A site built from helices, strands and loops poses a mixed chemical problem. Its aromatic and aliphatic side chains offer surface to bury, but charged and polar groups lie among them, and these are costly to strip of water unless they find a partner. Here the site belongs to a bacterial EthD domain-containing protein, and the binder is a nanobody. All structures and outcomes below are predicted by computation, and none has been measured.

Target: MSIKTILGYDIVPGVSEEEYEAWLFDVHAPDLLANPHLDKIVFNKVLRPVTQASGGTADVPEGLTFYRIAEMYYADEEAYQRYLAWFDENPLPKDRGPGGRTAFRFYLVTESTTVTR

Starting nanobody: QLQLQESGPGLVKPSETLSLTCTVSGGSKLKRSSIGGWIRQPPGKGLEWIGHIAHAWIEFYNPSLENRVTISVDTSKNQFSLKLSSVTAADTAVYYCARGDLSRLRYLYFDYRGQGTLVTVSS

Backbone model:
């Protein structure tokens, strides 16, 4: 069964969106993709929540929004475990990572089932 | 037998940094399936999740504390630690270190928890 991790996050106050995205796409994503057990990353910028039955948006409660939702794809549970072990064996310098930039809100390990037309 | 033991000063002055260490013994070493985290219980209140550090360098902190808290791991000593800066009387609590796996990230339901240590912030 394929595994997908889903991470919600915000940008730490004091870091601009422009600076964050430059780091995310030029430094962090390449560093993550150097891990051979990670198949793909999808970064989802949240456009807007839908809080009304009509599909519109009212004022959003402070705790309901995330800057981004990231999805990371693994072939199966074993690949995910090897992904974790890879970074133990090949640690990234901490100053290249999300510390001081990303405020993680949740991290979910999910099993994916796809339904298509 | 996995055992977790908190250690550190029981008394901390306001504005200083609370520093605790969790030593893991009697079982699996800190590995990719393990997470290390901290929870606390202020007097007369429920448990509050402080944060945890996942094996993959992902650090999660309670948003109310995130600007004051750091969790770190020393794998050579099989230890992880908590630093909480700029403490006030509101930080007085019993502090527990905890361990679980990544599939159970509910801060009230870690698989393993220490006995706890009271830290008092004296005014």
């Amino acid at each position: 069964m394929s595994i997908k991790t889903i991470l919600g996050y915000d940008i730490v106050p004091g870091v601009s969106e422009e600076e964050y995205e430059a780091w995310l796409f030029d430094v962090h994503a390449p560093d993550l993709l150097a891990n051979p057990h990670l198949d793909k990353i999808v970064f989802n910028k949240v456009l807007r929540p839908v809080t009304q039955a009509s599909g519109g948006t009212a004022d959003v409660p402070e705790g309901l929004t995330f800057y981004r939702i990231a999805e990371m794809y693994y072939a199966d549970e074993e690949a995910y475990q090897r992904y974790l072990a890879w970074f133990d064996e090949n640690p990234l310098p901490k100053d290249r990572g999300p510390g001081g930039r990303t405020a993680f809100r949740f991290y979910l390990v999910t099993e994916s089932t796809t339904v298509t037309r | 037998q996995l055992q977790l033991q908190e250690s550190g000063p029981g008394l901390v002055k306001p504005s200083e940094t609370l520093s605790l260490t969790c030593t893991v013994s009697g079982g699996s070493k800190l590995k990719r399936s393990s997470i290390g985290g901290w929870i606390r219980q202020p007097p007369g209140k429920g448990l509050e999740w402080i944060g945890h550090i996942a094996h993959a360098w992902i650090e999660f902190y309670n948003p109310s504390l995130e600007n004051r808290v750091t969790i770190s791991v020393d794998t050579s000593k099989n230890q992880f630690s908590l630093k909480l800066s700029s403490v006030t009387a509101a930080d007085t609590a019993v502090y527990y270190c905890a361990r679980g796996d990544l599939s159970r990230l509910r801060y009230l339901y870690f698989d393993y928890r220490g006995q706890g240590t009271l830290v008092t912030v004296s005014s």

Numbering is sequential along each chain and follows no antibody scheme. Every change is made to the binder, and each variant is built on and compared with the incumbent, the best design so far.

## Variant 1: H55Y and F60V

With H55Y and F60V, both in CDR2, the design ranks lower than the start. One change enlarges a ring and the other replaces a ring with a small branched group. Neither design can be placed reliably on the target, so contacts offer no explanation.

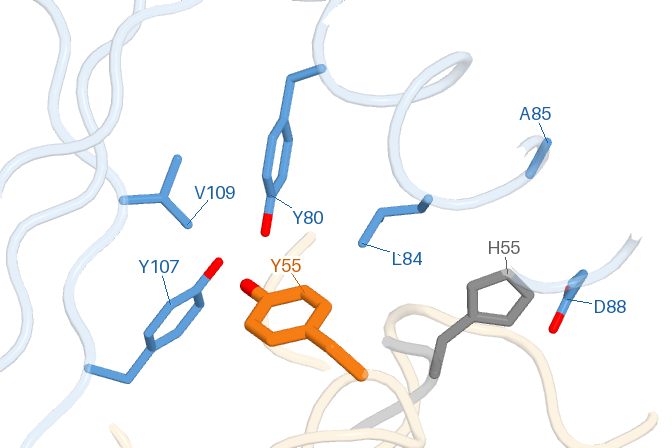
H55Y near target L84, D88 and Y107, with the old side chain in gray, the new one in orange and target residues in blue. Dashes in these pictures mark polar contacts in a single prediction; only those that persist from model to model count as bonds in the text.

## Variant 2: F60Y and L105M

Pairing F60Y in CDR2 with L105M in CDR3 decreases predicted affinity. The first adds a hydroxyl and the second makes a nonpolar side chain more flexible. The binding geometry remains uncertain, and the two effects cannot be separated.

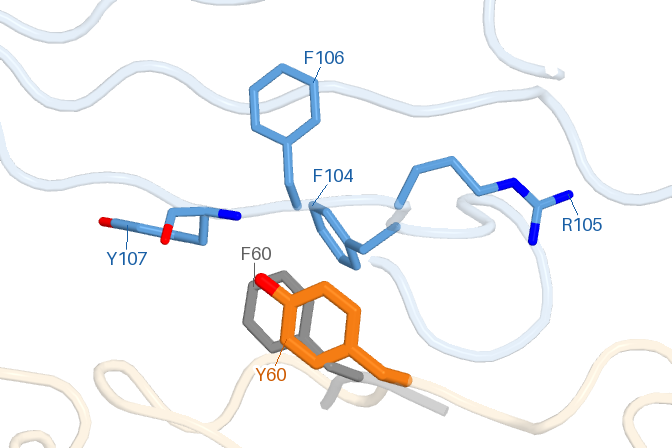
F60Y beside target F104, R105, F106 and Y107.

## Variant 3: F60Q and L102V

The variant carrying F60Q and the CDR3 change L102V is expected to be a weaker binder. Both changes remove nonpolar surface, but without a dependable model of the complex, that loss cannot be tied to any contact.

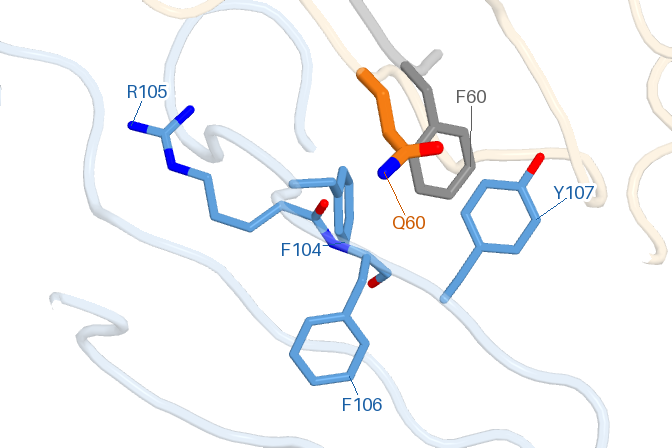
F60Q with target residues F104 to Y107.

## Variant 4: R32L and H55Y

R32L in CDR1, together with H55Y, leaves the ranking about the same. The nanobody does now take up a defined position: its L32 rests against target D88 and forms a backbone hydrogen bond to it, while its Y55 meets target Y107. Plausible contacts alone do not make a better design, and the start remains the incumbent.

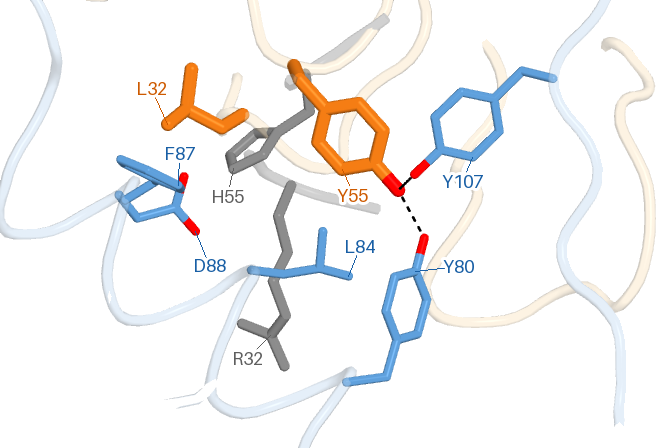
R32L and H55Y near target L84, D88 and Y107, with the old binder laid onto the new pose.

## Variant 5: F60T and L102K

With F60T and L102K, the nanobody is predicted to bind more weakly. Two hydrophobic side chains become polar, one of them charged. No trustworthy arrangement of the chains emerges to show which change matters.

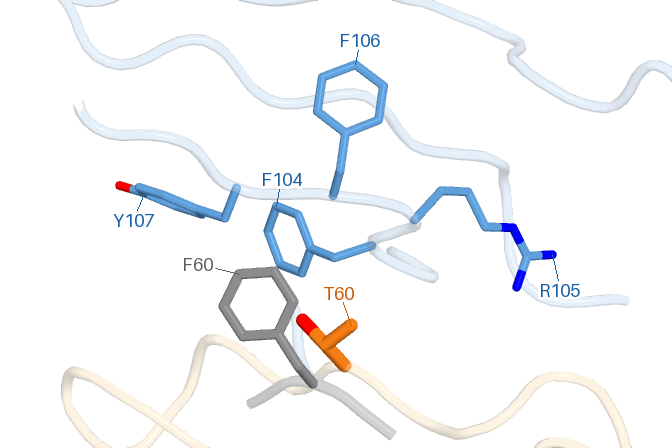
F60T alongside target F104, R105, F106 and Y107.

## Variant 6: F60Y

On its own, F60Y ranks lower. A single added hydroxyl is therefore enough to set the starting design back, although the complex is too uncertain to reveal why.

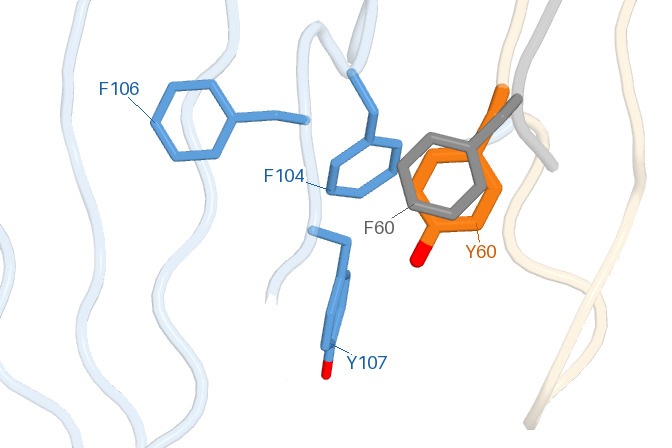
F60Y near target F104, F106 and Y107.

## Variant 7: H55K and W57I

The CDR2 changes H55K and W57I decrease predicted affinity. Two rings give way to a flexible cation and a branched hydrocarbon. Again there are no reliable contacts to interpret, and the start is retained.

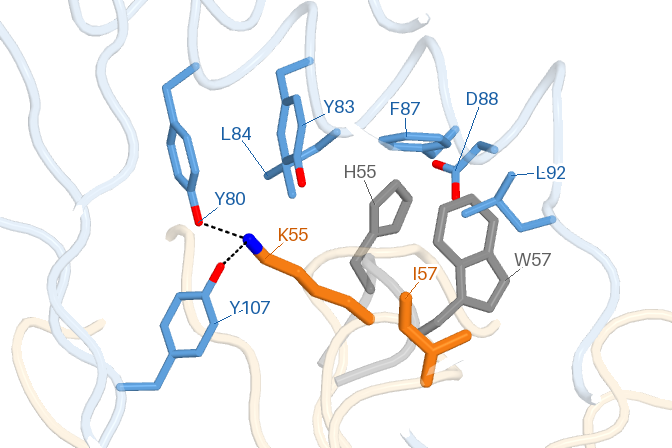
H55K and W57I with target L84, F87, L92 and Y107.

## Variant 8: R32V and H55N

Combining R32V with H55N yields a design that ranks far higher. Where the start has no settled placement, binder V32 now sits against L84, F87 and D88 on a target helix, with a backbone hydrogen bond to D88. Binder N55 lies against target Y107 and hydrogen bonds to it.

Valine probably suits the leucine and phenylalanine of this helix better than a charged arginine does, while asparagine offers a compact polar partner for tyrosine. Neither change is tested alone, so the credit belongs to the pair. Both are carried forward.

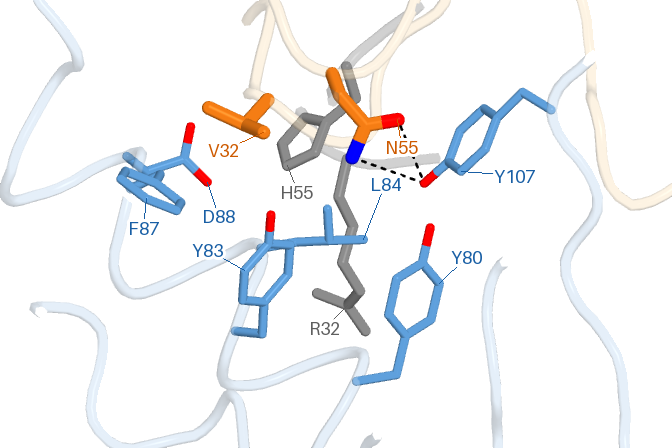
R32V and H55N near target L84, F87, D88 and Y107, with the old binder superimposed on the new pose.

## Variant 9: F60I

F60I increases predicted affinity. Isoleucine covers the same stretch of target strand as phenylalanine: F104, R105, F106 and Y107. Elsewhere, binder L102 gains contact with target L84, and binder N55 loses its hydrogen bond to target Y107. The smaller, still nonpolar side chain may let the surfaces settle together more comfortably. I60 joins V32 and N55 in the incumbent.

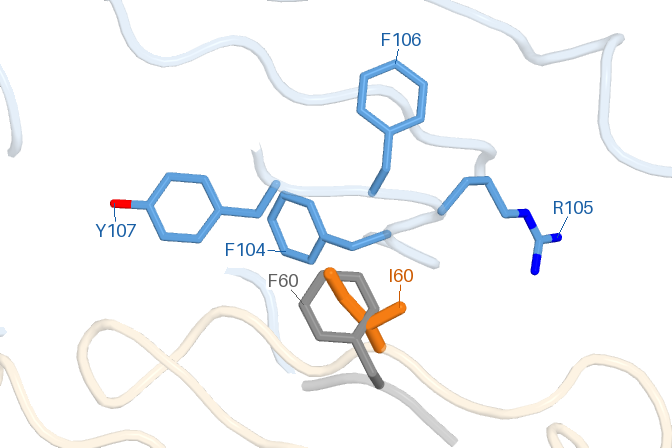
F60I against target residues F104 to Y107.

## Variant 10: W57Y and I58W

With W57Y and I58W in CDR2, the design is expected to be a far weaker binder. In the incumbent, W57 spans target F87, L92 and P98, and I58 nestles among target L7, F104 and Y107. After the changes, the complex can no longer be modelled with confidence. Tyrosine may cover too little of the first patch, or tryptophan may crowd the second.

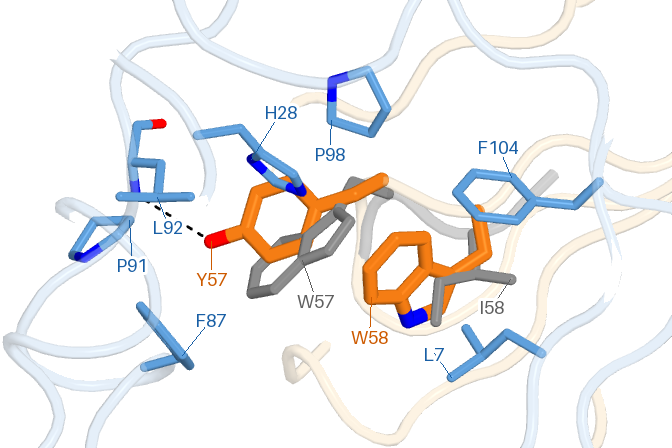
W57Y and I58W among target L7, F87, L92, P98 and F104.

## Variant 11: K31N and N55L

K31N in CDR1 and N55L in CDR2 sharply decrease predicted affinity. Binder residue 31 only grazes target D88, before and after. Binder L55 keeps contact with target Y107 and reaches target L84, but binder A54 and L102 lose their respective contacts with those two residues. Leucine may be displacing its neighbours, though a contribution from the lost lysine charge cannot be excluded.

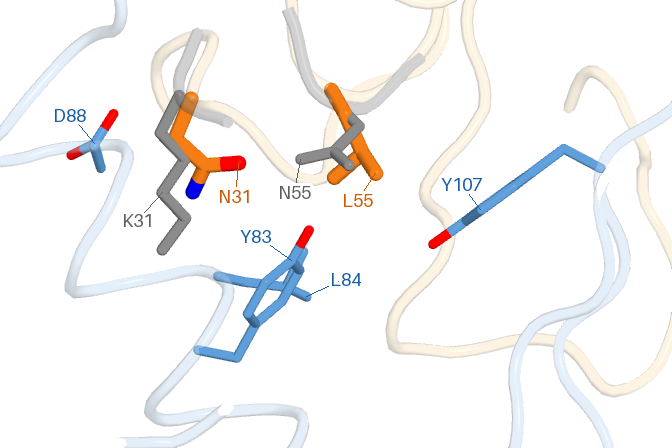
N55L and K31N with target Y83, L84, D88 and Y107.

## Variant 12: Y109L

Y109L in CDR3 leaves predicted affinity essentially unchanged. The tyrosine only brushes target Y107 and L108, and the leucine makes no consistent contact. This position appears peripheral, and the incumbent keeps its tyrosine.

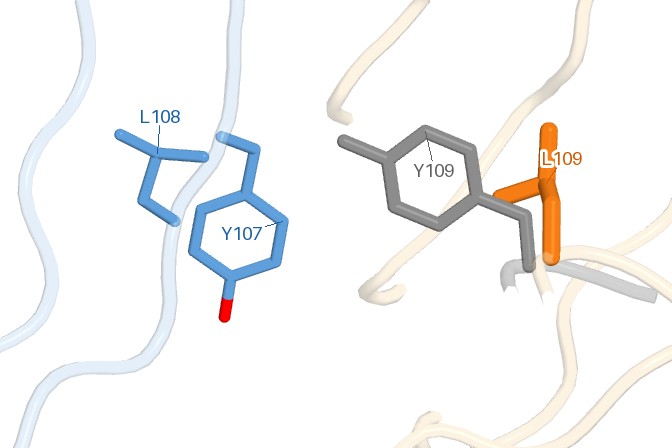
Y109L near target Y107 and L108.

## Variant 13: I60Q

After I60Q, the nanobody is predicted to bind far more weakly. Glutamine still touches target F104 and F106 and adds a hydrogen bond to the backbone of target R105, but gives up the packing against R105 and Y107. Binder N55 regains its hydrogen bond to target Y107, while binder L102 leaves target L84. The added hydrogen bonds apparently cannot repay the lost packing and the cost of taking an amide out of water.

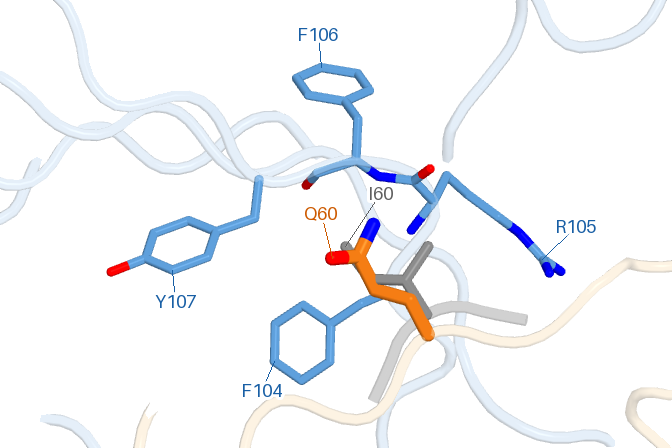
I60Q beside target F104, R105, F106 and Y107.

## Variant 14: V32F

V32F ranks about level with the incumbent. The ring keeps target L84 and F87 and reaches Y83, and it no longer leans on target D88, although the backbone hydrogen bond survives. Binder K31 settles against D88, and binder N55 recovers its hydrogen bond to target Y107. Meanwhile, binder W57 trades target F87 and L92 for H28, and binder L102 loses target L84. Gains and losses seem to cancel, and the incumbent stands.

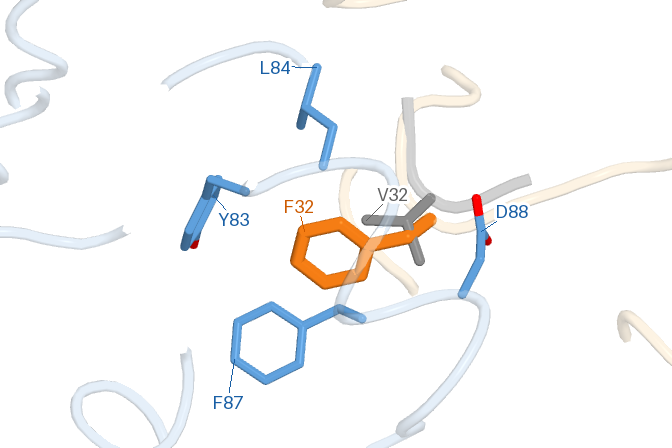
V32F with target Y83, L84, F87 and D88.

## Variant 15: I58F

I58F causes a large decrease in predicted affinity. Phenylalanine retains target L7 and F104 but loses Y107, as do binder A54 and N55. Binder V32 also parts from target L84, and the only gain is binder K31 against target D88. Since both side chains are hydrophobic, shape is the likely cause: the ring may wedge CDR2 away from the target tyrosine.

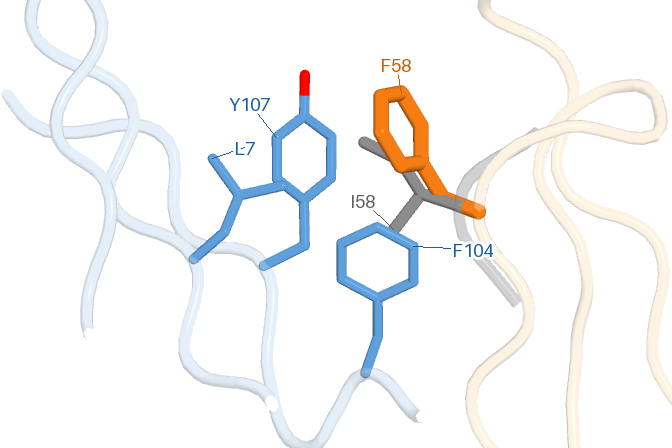
I58F among target L7, F104 and Y107.

## Variant 16: N55G and I60L

Together, N55G and I60L make no appreciable difference to the ranking. Glycine gives up the asparagine's contact with target Y107, and leucine holds target F104, R105 and F106 but also lets go of Y107. Those contacts seem dispensable here, unless the two changes compensate in some other way. Neither is kept.

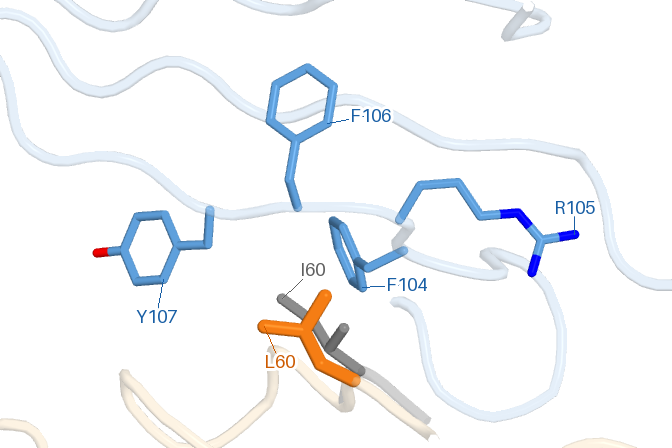
I60L next to target residues F104 to Y107.

## Variant 17: V32F and A56L

With V32F and the CDR2 change A56L, the nanobody is predicted to bind more tightly. Binder F32 again shifts the valine's packing from target D88 to Y83, keeping L84, F87 and the backbone hydrogen bond. Binder N55 hydrogen bonds to target Y107, and binder L102 and S103 gain backbone hydrogen bonds to target Y80 and Q81, respectively. Binder W57 loses target F87, and binder L102 loses target L84.

V32F alone is neutral on the same incumbent, so A56L makes the difference, at least alongside F32. Yet neither alanine nor leucine at 56 touches the target consistently. The effect is presumably indirect, and the contacts do not reveal its route. Both changes are kept.

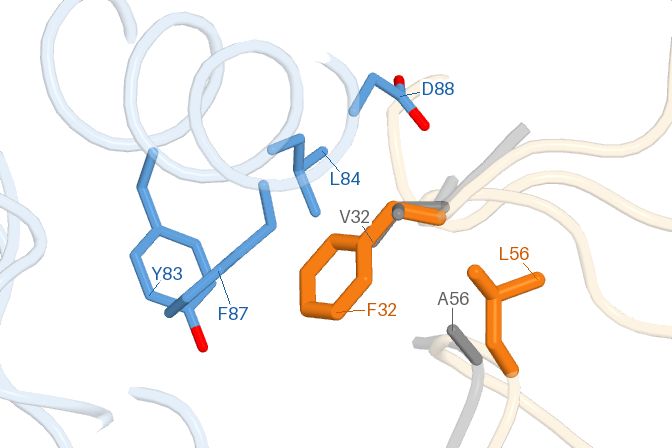
The V32F and A56L changes, shown with target Y83, L84, F87 and D88.

## The resulting design and its site

Variant 17 is the best design overall. It differs from the start by R32F, H55N, A56L and F60I, ranks far higher, and has a confidently predicted interface.

Final nanobody: QLQLQESGPGLVKPSETLSLTCTVSGGSKLKFSSIGGWIRQPPGKGLEWIGHIANLWIEIYNPSLENRVTISVDTSKNQFSLKLSSVTAADTAVYYCARGDLSRLRYLYFDYRGQGTLVTVSS

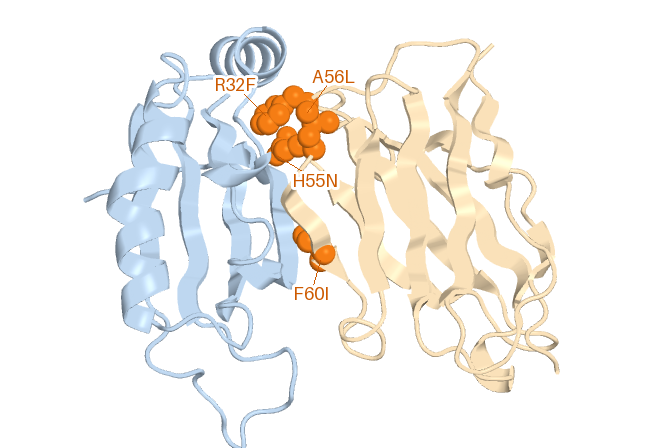
The whole final complex, with the target in pale blue, the binder in pale orange and side chains that differ from the start as orange spheres.

The predictions favor a closely fitted hydrophobic core supplied by CDR2. Binder W57 lays a broad ring over target H28, L92 and P98, although it is never varied alone. Binder position 58 does best with isoleucine against target L7, F104 and Y107. At binder position 60, a branched aliphatic side chain suits the target strand from F104 to Y107: isoleucine improves on phenylalanine, and leucine is tolerated alongside G55.

In CDR1, the models favor a nonpolar residue at 32, valine or phenylalanine, against target L84 and F87. Binder position 55 fares best with something small, such as asparagine, whose hydrogen bond to target Y107 does not track the ranking. Leucine at binder position 56 helps in the company of F32. Polar contacts complete the modelled interface, including the CDR3 backbone hydrogen bonds and salt bridges from binder E66 to target R105 and from binder R106 to target E77, though no variant tests those bridges.

The predictions argue against an aromatic ring at binder position 58 and a polar side chain at 60, even one that adds a hydrogen bond. They also caution against bulk at 55, on the weaker evidence of paired changes.